The starting design was a 79-residue minibinder that laid its third helix across helices and neighbouring loops of a DinB-like domain-containing protein from Actinomycetota.

Target sequence: MITPDTKDWTWVLERPCAECGFDSGALGWEEVPALVRANAASWCDVLSAGVRLRTRPRPDRWSVLEYACHVRDALRLLDERLVLTLTEDEPTYDDWDQDRAAVDGRYNDQDPSTVATDLSIAAERVATRLDQLPDGAVHRSGRRSDGVRFTVETLVRYFVHDVVHHLHDVSAPAAGR

Starting design: DDELLREIEREAERRIEAMLRDGGSGVPPSEFIERLARAAIRKFGLDDDDLDVLKVLFWPIFYRLLPRFFRRFRRPRDQ

The predicted pose of the binder on its target:
Amino acid sequence: MITPDTKDWTWVLERPCAECGFDSGALGWEEVPALVRANAASWCDVLSAGVRLRTRPRPDRWSVLEYACHVRDALRLLDERLVLTLTEDEPTYDDWDQDRAAVDGRYNDQDPSTVATDLSIAAERVATRLDQLPDGAVHRSGRRSDGVRFTVETLVRYFVHDVVHHLHDVSAPAAGR
Amino acid sequence: DDELLREIEREAERRIEAMLRDGGSGVPPSEFIERLARAAIRKFGLDDDDLDVLKVLFWPIFYRLLPRFFRRFRRPRDQ
């Protein structure tokens, strides 16, 4: 069973991630749509590599396929929260239990090529929405259920770190050997 | 082995940095990553079957380096 991730990751908006090195706070806003599209390409490469996609390397870590499913669903959630934040005034986001989603969705049973396609579609929806963002909309905000406030900008940077970070989770060959 | 892996990673890092400093590769990132993996196969005498694993290895390096060059090349808007 995967141990639930209960850490508050909002600190990654202020400093480079100590684990993967990605500096989401330095991310140029104008480059975000291209970055989201590149991330989808990187996950497609991961899935195409086909190396033990369903094997969990440890009891407390997902398989490659499970992380890819999580990234697909994180991008879908990002787009949903973007829509909410652009259409409602200071919405409160519904909670997402990523560990429950993985179990209920039977992530490790899904088809890798379907996951790659769906991940690419989710990424493109996010990228297109950001390309078409109205002037000033990056400052609109919403709240997570625990009260943490995100603007469109910080929400996007927070999610971009997550989907990039998990590439490190699946590309740690020294740990897996 | 671990030392060969570190050499491969350092070479990839150097090439990614050079590409980002020059303002991009002129091709989509996925094509650049594939070219980088093929170059590593040639330089280090690796098996062609290592191509996909090398691409997976190089993507995290790309993402670690990318924001440094956003910050370096960003300018305040003239508005």

Binder residues Lys55 and Trp59 engaged target Asp45, while binder Tyr63 lay against a hydrophobic patch formed by target Leu35, Val164 and Leu167. All structures, and every gain or loss described here, were computed rather than measured. Each variant was compared with the parent sequence, meaning the best design up to that point. Substitutions always refer to the binder.

The p.Trp59Asn variant was predicted to bind far worse and was dropped. The tryptophan had rested on target Ala41 and Ser42 and hydrogen-bonded to Asp45, whereas the variant had no reliable placement. Asparagine can donate a hydrogen bond, but probably lacked the reach and surface of an aromatic ring.

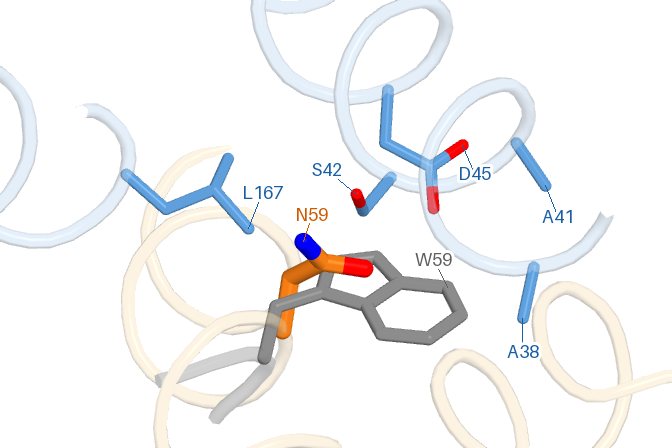
Substitution p.Trp59Asn, laid onto the parent's pose near target Ala41, Ser42 and Asp45, with the old side chain gray, the new one orange and target residues blue. The close-ups each come from a single predicted structure, whose polar contacts are dashed; the text follows the consensus of the predictions, so the two can differ.

Predicted affinity after p.Lys55Ala was greatly reduced. Lysine had formed a salt bridge with target Asp45. Alanine offers neither the charge nor the length for this, which may explain why the complex could no longer be modelled with confidence.

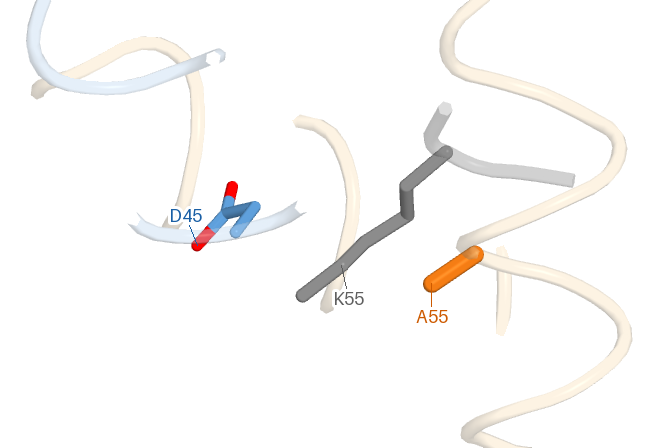
Substitution p.Lys55Ala beside target Asp45.

Compared with the parent sequence, p.Pro60Asn was predicted to weaken binding severely. The proline ring had sat against target His168 and Ser171, and no dependable arrangement emerged with asparagine. A compact nonpolar residue plausibly suited this spot better than a polar amide.

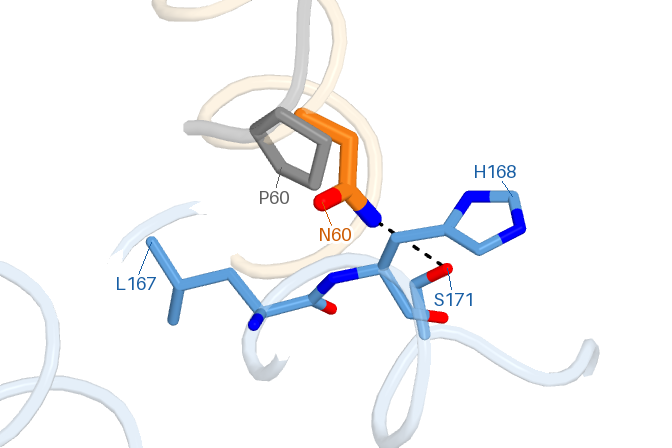
Substitution p.Pro60Asn near target Leu167, His168 and Ser171.

With p.Leu5Phe and p.Arg64Leu together, the modelled complex was much less stable. Leu5, in the binder's first helix, had made no consistent target contact, while Arg64 had leaned on target Gly21. The variant's position was uncertain, and neither substitution could be blamed individually.

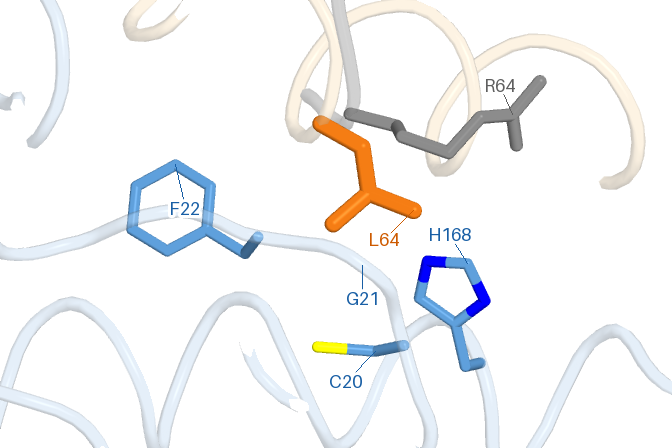
Substitution p.Arg64Leu on the parent's pose, near target Cys20, Gly21 and Phe22.

Once p.Asp52Glu and p.Tyr63Met were made, the binder was expected to grip far more loosely. Asp52 had touched target Ala49. Tyr63 had covered the hydrophobic patch and hydrogen-bonded to target Ser42 and the backbone of Ala38 and Asn39. No credible pose remained. Exchanging a rigid ring for a flexible chain was a possible cause, although the longer acid at position 52 could also have contributed.

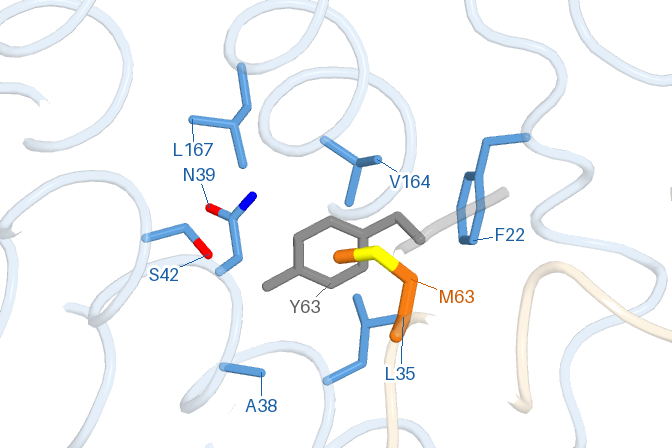
Substitution p.Tyr63Met among target Leu35, Ser42, Val164 and Leu167.

The p.Trp59Tyr variant was predicted to bind far better and became the parent sequence. Tyrosine kept the hydrogen bond to target Asp45 and lay against Ser42 and Asp45 rather than Ala41 and Ser42. The binder shifted, so that its Glu9 formed a salt bridge with target Arg177 and its Val53 and Val56 reached target Ala174, while its Phe70 left target Leu27. Taken with the asparagine result, this suggested that the site suited an aromatic hydrogen-bond donor, with the smaller ring allowing better seating.

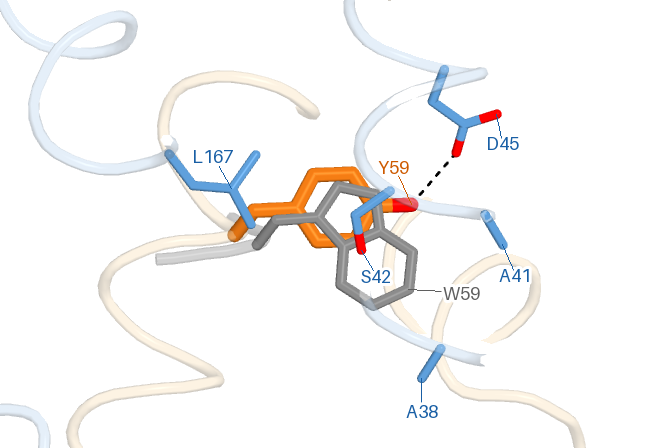
Substitution p.Trp59Tyr beside target Ala41, Ser42 and Asp45.

After p.Leu5Phe and p.Lys55Tyr, computed affinity fell sharply. Leu5 had only grazed target Ala175 and Arg177, whereas Lys55 had still paired with Asp45. The variant could not be placed reliably. Loss of the positive charge would agree with the alanine result, but the phenylalanine's effect was not separated.

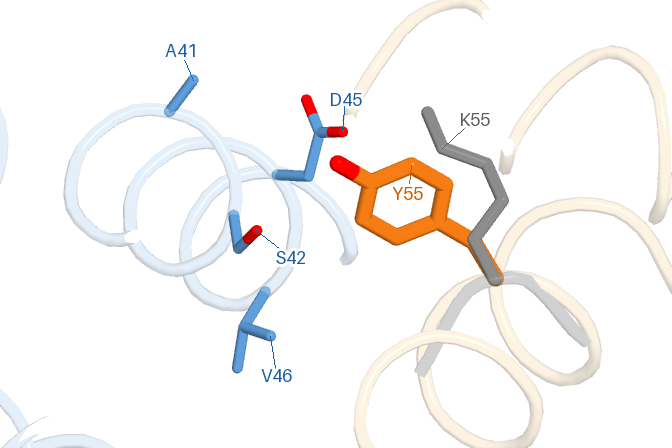
Substitution p.Lys55Tyr on the parent's pose, near target Ser42, Asp45 and Val46.

Relative to the parent sequence, p.Val56Ala was predicted to reduce affinity greatly. Valine had nestled among target Val46, Val170, Ser171 and Ala174. Removing two methyl groups probably left this largely nonpolar pocket underfilled, and the model gave no trustworthy complex.

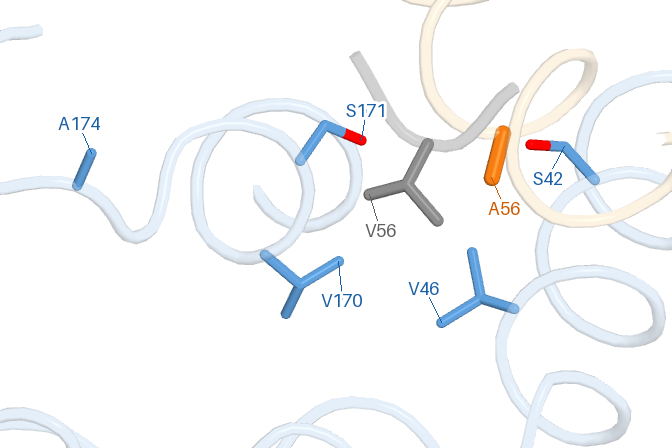
Substitution p.Val56Ala among target Val46, Val170, Ser171 and Ala174.

With p.Tyr63Glu, the complex was expected to be far less stable. The tyrosine's contacts with target Leu35, Val164 and Leu167 gave way to an unresolved pose. Burying a carboxylate against such side chains is costly, and the lost ring probably added to the penalty.

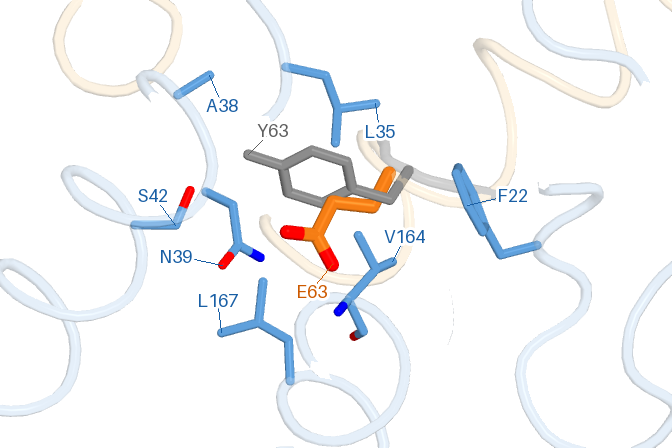
Substitution p.Tyr63Glu on the parent's pose, near target Leu35, Val164 and Leu167.

Carrying p.Leu66Glu and p.Arg75Leu, the binder had a much looser predicted grip. Leu66 had rested on target Leu35, while Arg75, in the binder's tail, had merely brushed Gly28. No convincing placement was found. A charge beside the hydrophobic patch seemed the likelier cause, although the two were not tested apart.

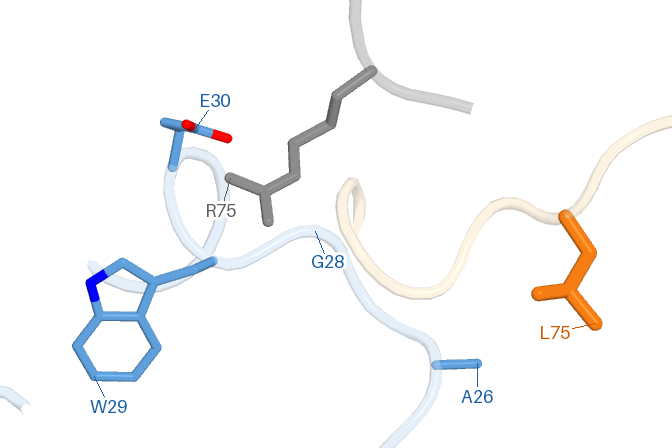
Substitution p.Arg75Leu on the parent's pose, near target Gly28, Trp29 and Glu30.

The p.Arg72Leu variant was computed to bind far worse and was discarded. Arg72, late in the third helix, had made only glancing contact with target Ala26 and Gly28, yet the variant had no secure pose. These contacts did not explain so large a loss.

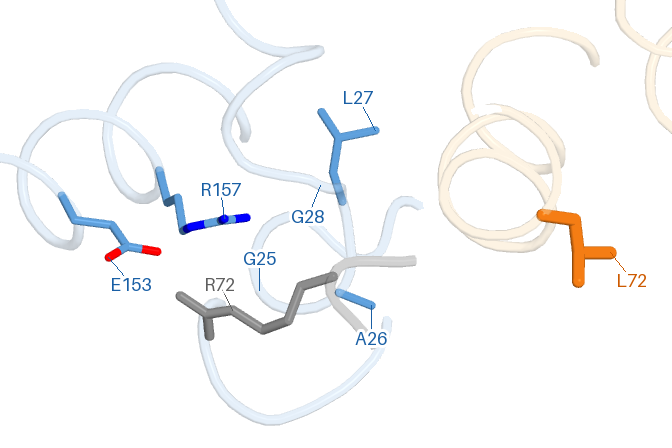
Substitution p.Arg72Leu on the parent's pose, near target Ala26, Leu27 and Gly28.

Modelled affinity after p.Val56Leu and p.Arg64Leu was much lower. Val56 had occupied the pocket by target Val46 and Val170, and Arg64 had touched Gly21, but the variant's contacts could not be established. Leucine may have crowded a pocket that alanine underfilled. However, p.Arg64Leu had also appeared in an earlier unfavourable pair and might itself have been responsible.

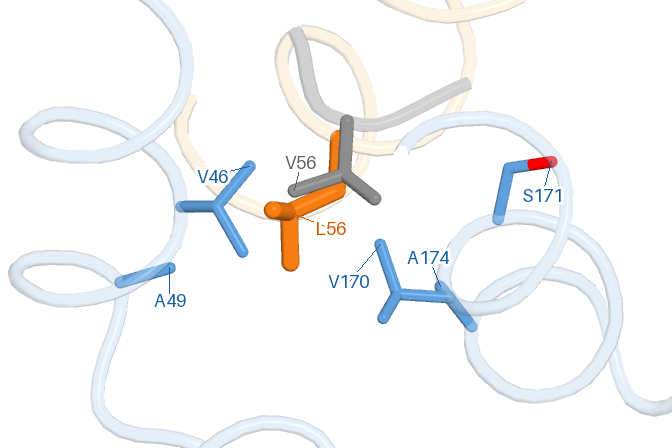
Substitution p.Val56Leu on the parent's pose, near target Val46, Val170 and Ala174.

Together, p.Ser30Val and p.Tyr63Phe were predicted to enhance affinity, and both entered the parent sequence. In the binder's second helix, valine settled against target Ala41 and Asp45, which serine had scarcely reached. Phenylalanine lost the tyrosine's hydrogen bonds but lay against the same six target residues, Leu35, Ala38, Asn39, Ser42, Val164 and Leu167. Binder Phe70 regained target Leu27, while binder Pro67 lost target Asp23. Credit could not be divided, but the methionine and glutamate variants fitted the inference that the ring mattered more than its hydroxyl.

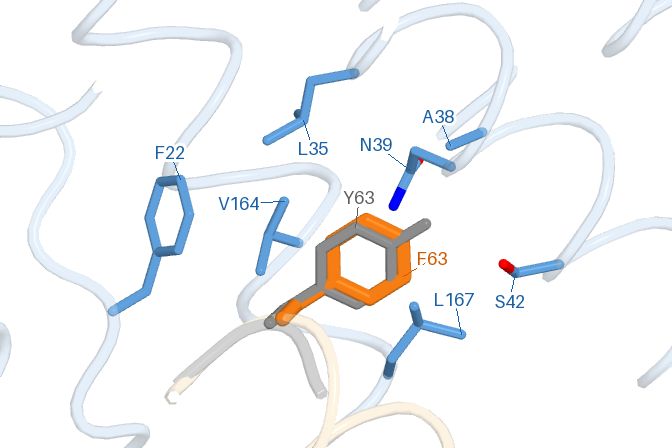
Substitution p.Tyr63Phe among target Leu35, Ala38, Asn39, Ser42, Val164 and Leu167.

On acquiring p.Leu5Val and p.Leu66His, the binder formed a far less stable modelled complex. Leu5 had by then settled against target Ala175 and Arg177, and Leu66 had remained on Leu35. The new pose was indeterminate. Either a shorter side chain at position 5 or a more polar one at 66 could have weakened the packing.

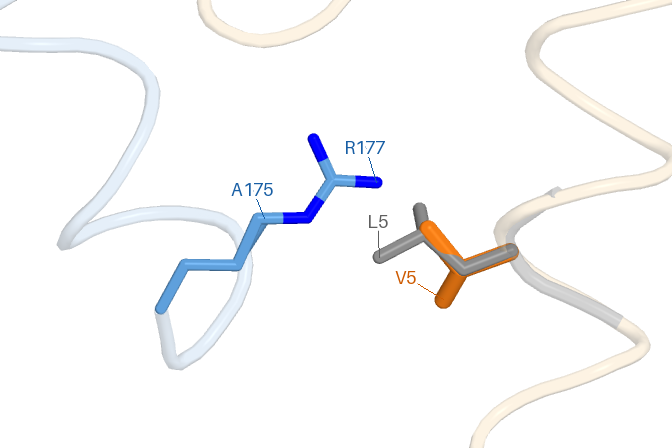
Substitution p.Leu5Val on the parent's pose, near target Ala175 and Arg177.

Once p.Pro60Thr and p.Phe70Met were introduced, the predicted grip was looser than the parent's. Proline had fitted against target Leu167, His168 and Ser171. Threonine still touched His168 and hydrogen-bonded to Ser171 and the backbone of Leu167 and His168. Methionine kept the phenylalanine's contacts with target Leu27 and Glu31, but binder Val53 lost target Val51. The added hydrogen bonds thus brought no net gain, consistent with a nonpolar preference at position 60, although the methionine may have shared responsibility.

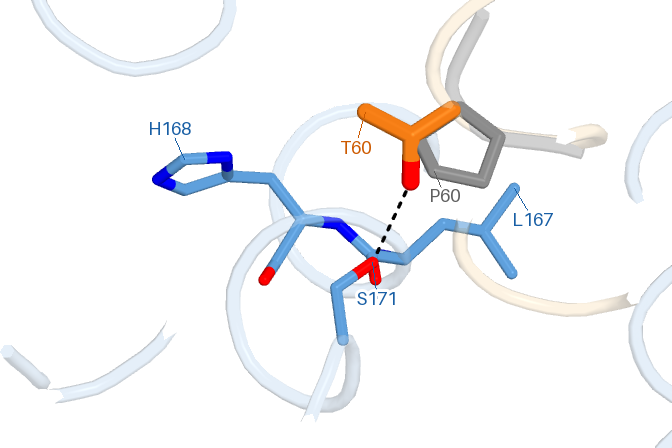
Substitution p.Pro60Thr beside target Leu167, His168 and Ser171.

The variant combining p.Asp52Leu and p.Pro67Val was predicted to bind far worse. Asp52 had adjoined target Ala49, and Pro67 had lain against Phe22, Ala26 and Leu27. No well-defined complex resulted. Removing a proline may have changed the helix's shape, but an effect of the lost aspartate could not be excluded.

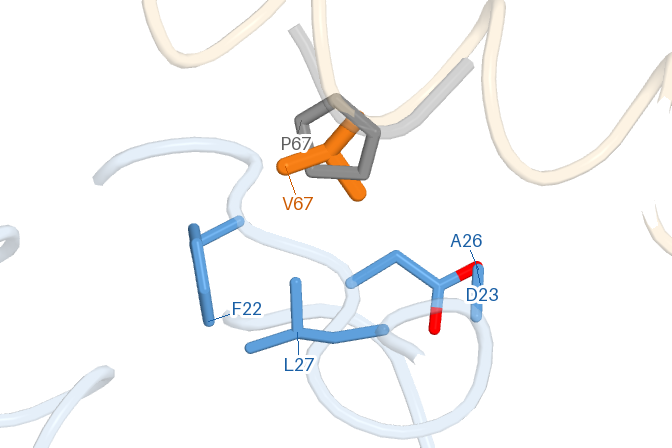
Substitution p.Pro67Val near target Phe22, Ala26 and Leu27.

The best design therefore carried p.Ser30Val, p.Trp59Tyr and p.Tyr63Phe. It had a confidently modelled interface and was predicted to bind far better than the starting design.

Final design: DDELLREIEREAERRIEAMLRDGGSGVPPVEFIERLARAAIRKFGLDDDDLDVLKVLFYPIFFRLLPRFFRRFRRPRDQ

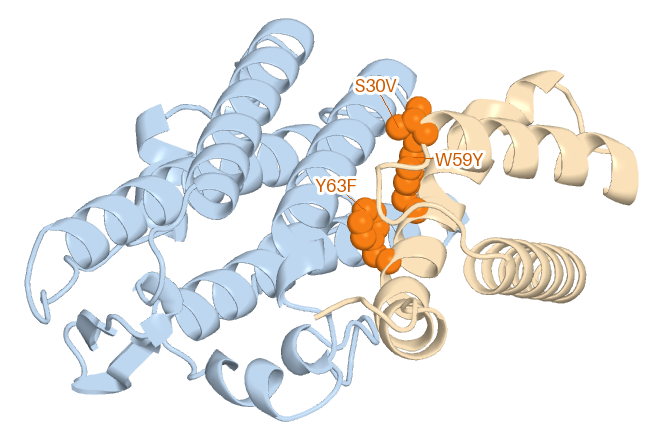
The whole final complex, with the target pale blue, the binder pale orange and side chains differing from the start as orange spheres.

Overall, the predictions favoured a binder whose third helix met target Asp45 with a positive charge at position 55 and an aromatic hydrogen-bond donor at 59, where tyrosine outperformed tryptophan. They favoured valine at 56 for the pocket by target Val46 and Val170, proline at 60 against His168 and Ser171, and an aromatic ring at 63 over Leu35, Val164 and Leu167. Phenylalanine at 63 and valine at 30 were supported only as a pair. Binder Leu5, Leu66, Pro67 and Phe70 extended the packing, although none was tested alone, and salt bridges joined binder Glu9 and Arg74 to target Arg177 and Glu30. The predictions argued against shrinking the side chains at 55 and 56, losing the rings at 59 and 63, placing polar or charged groups on the hydrophobic patch, and assuming that a marginal contact such as binder Arg72 could be replaced freely.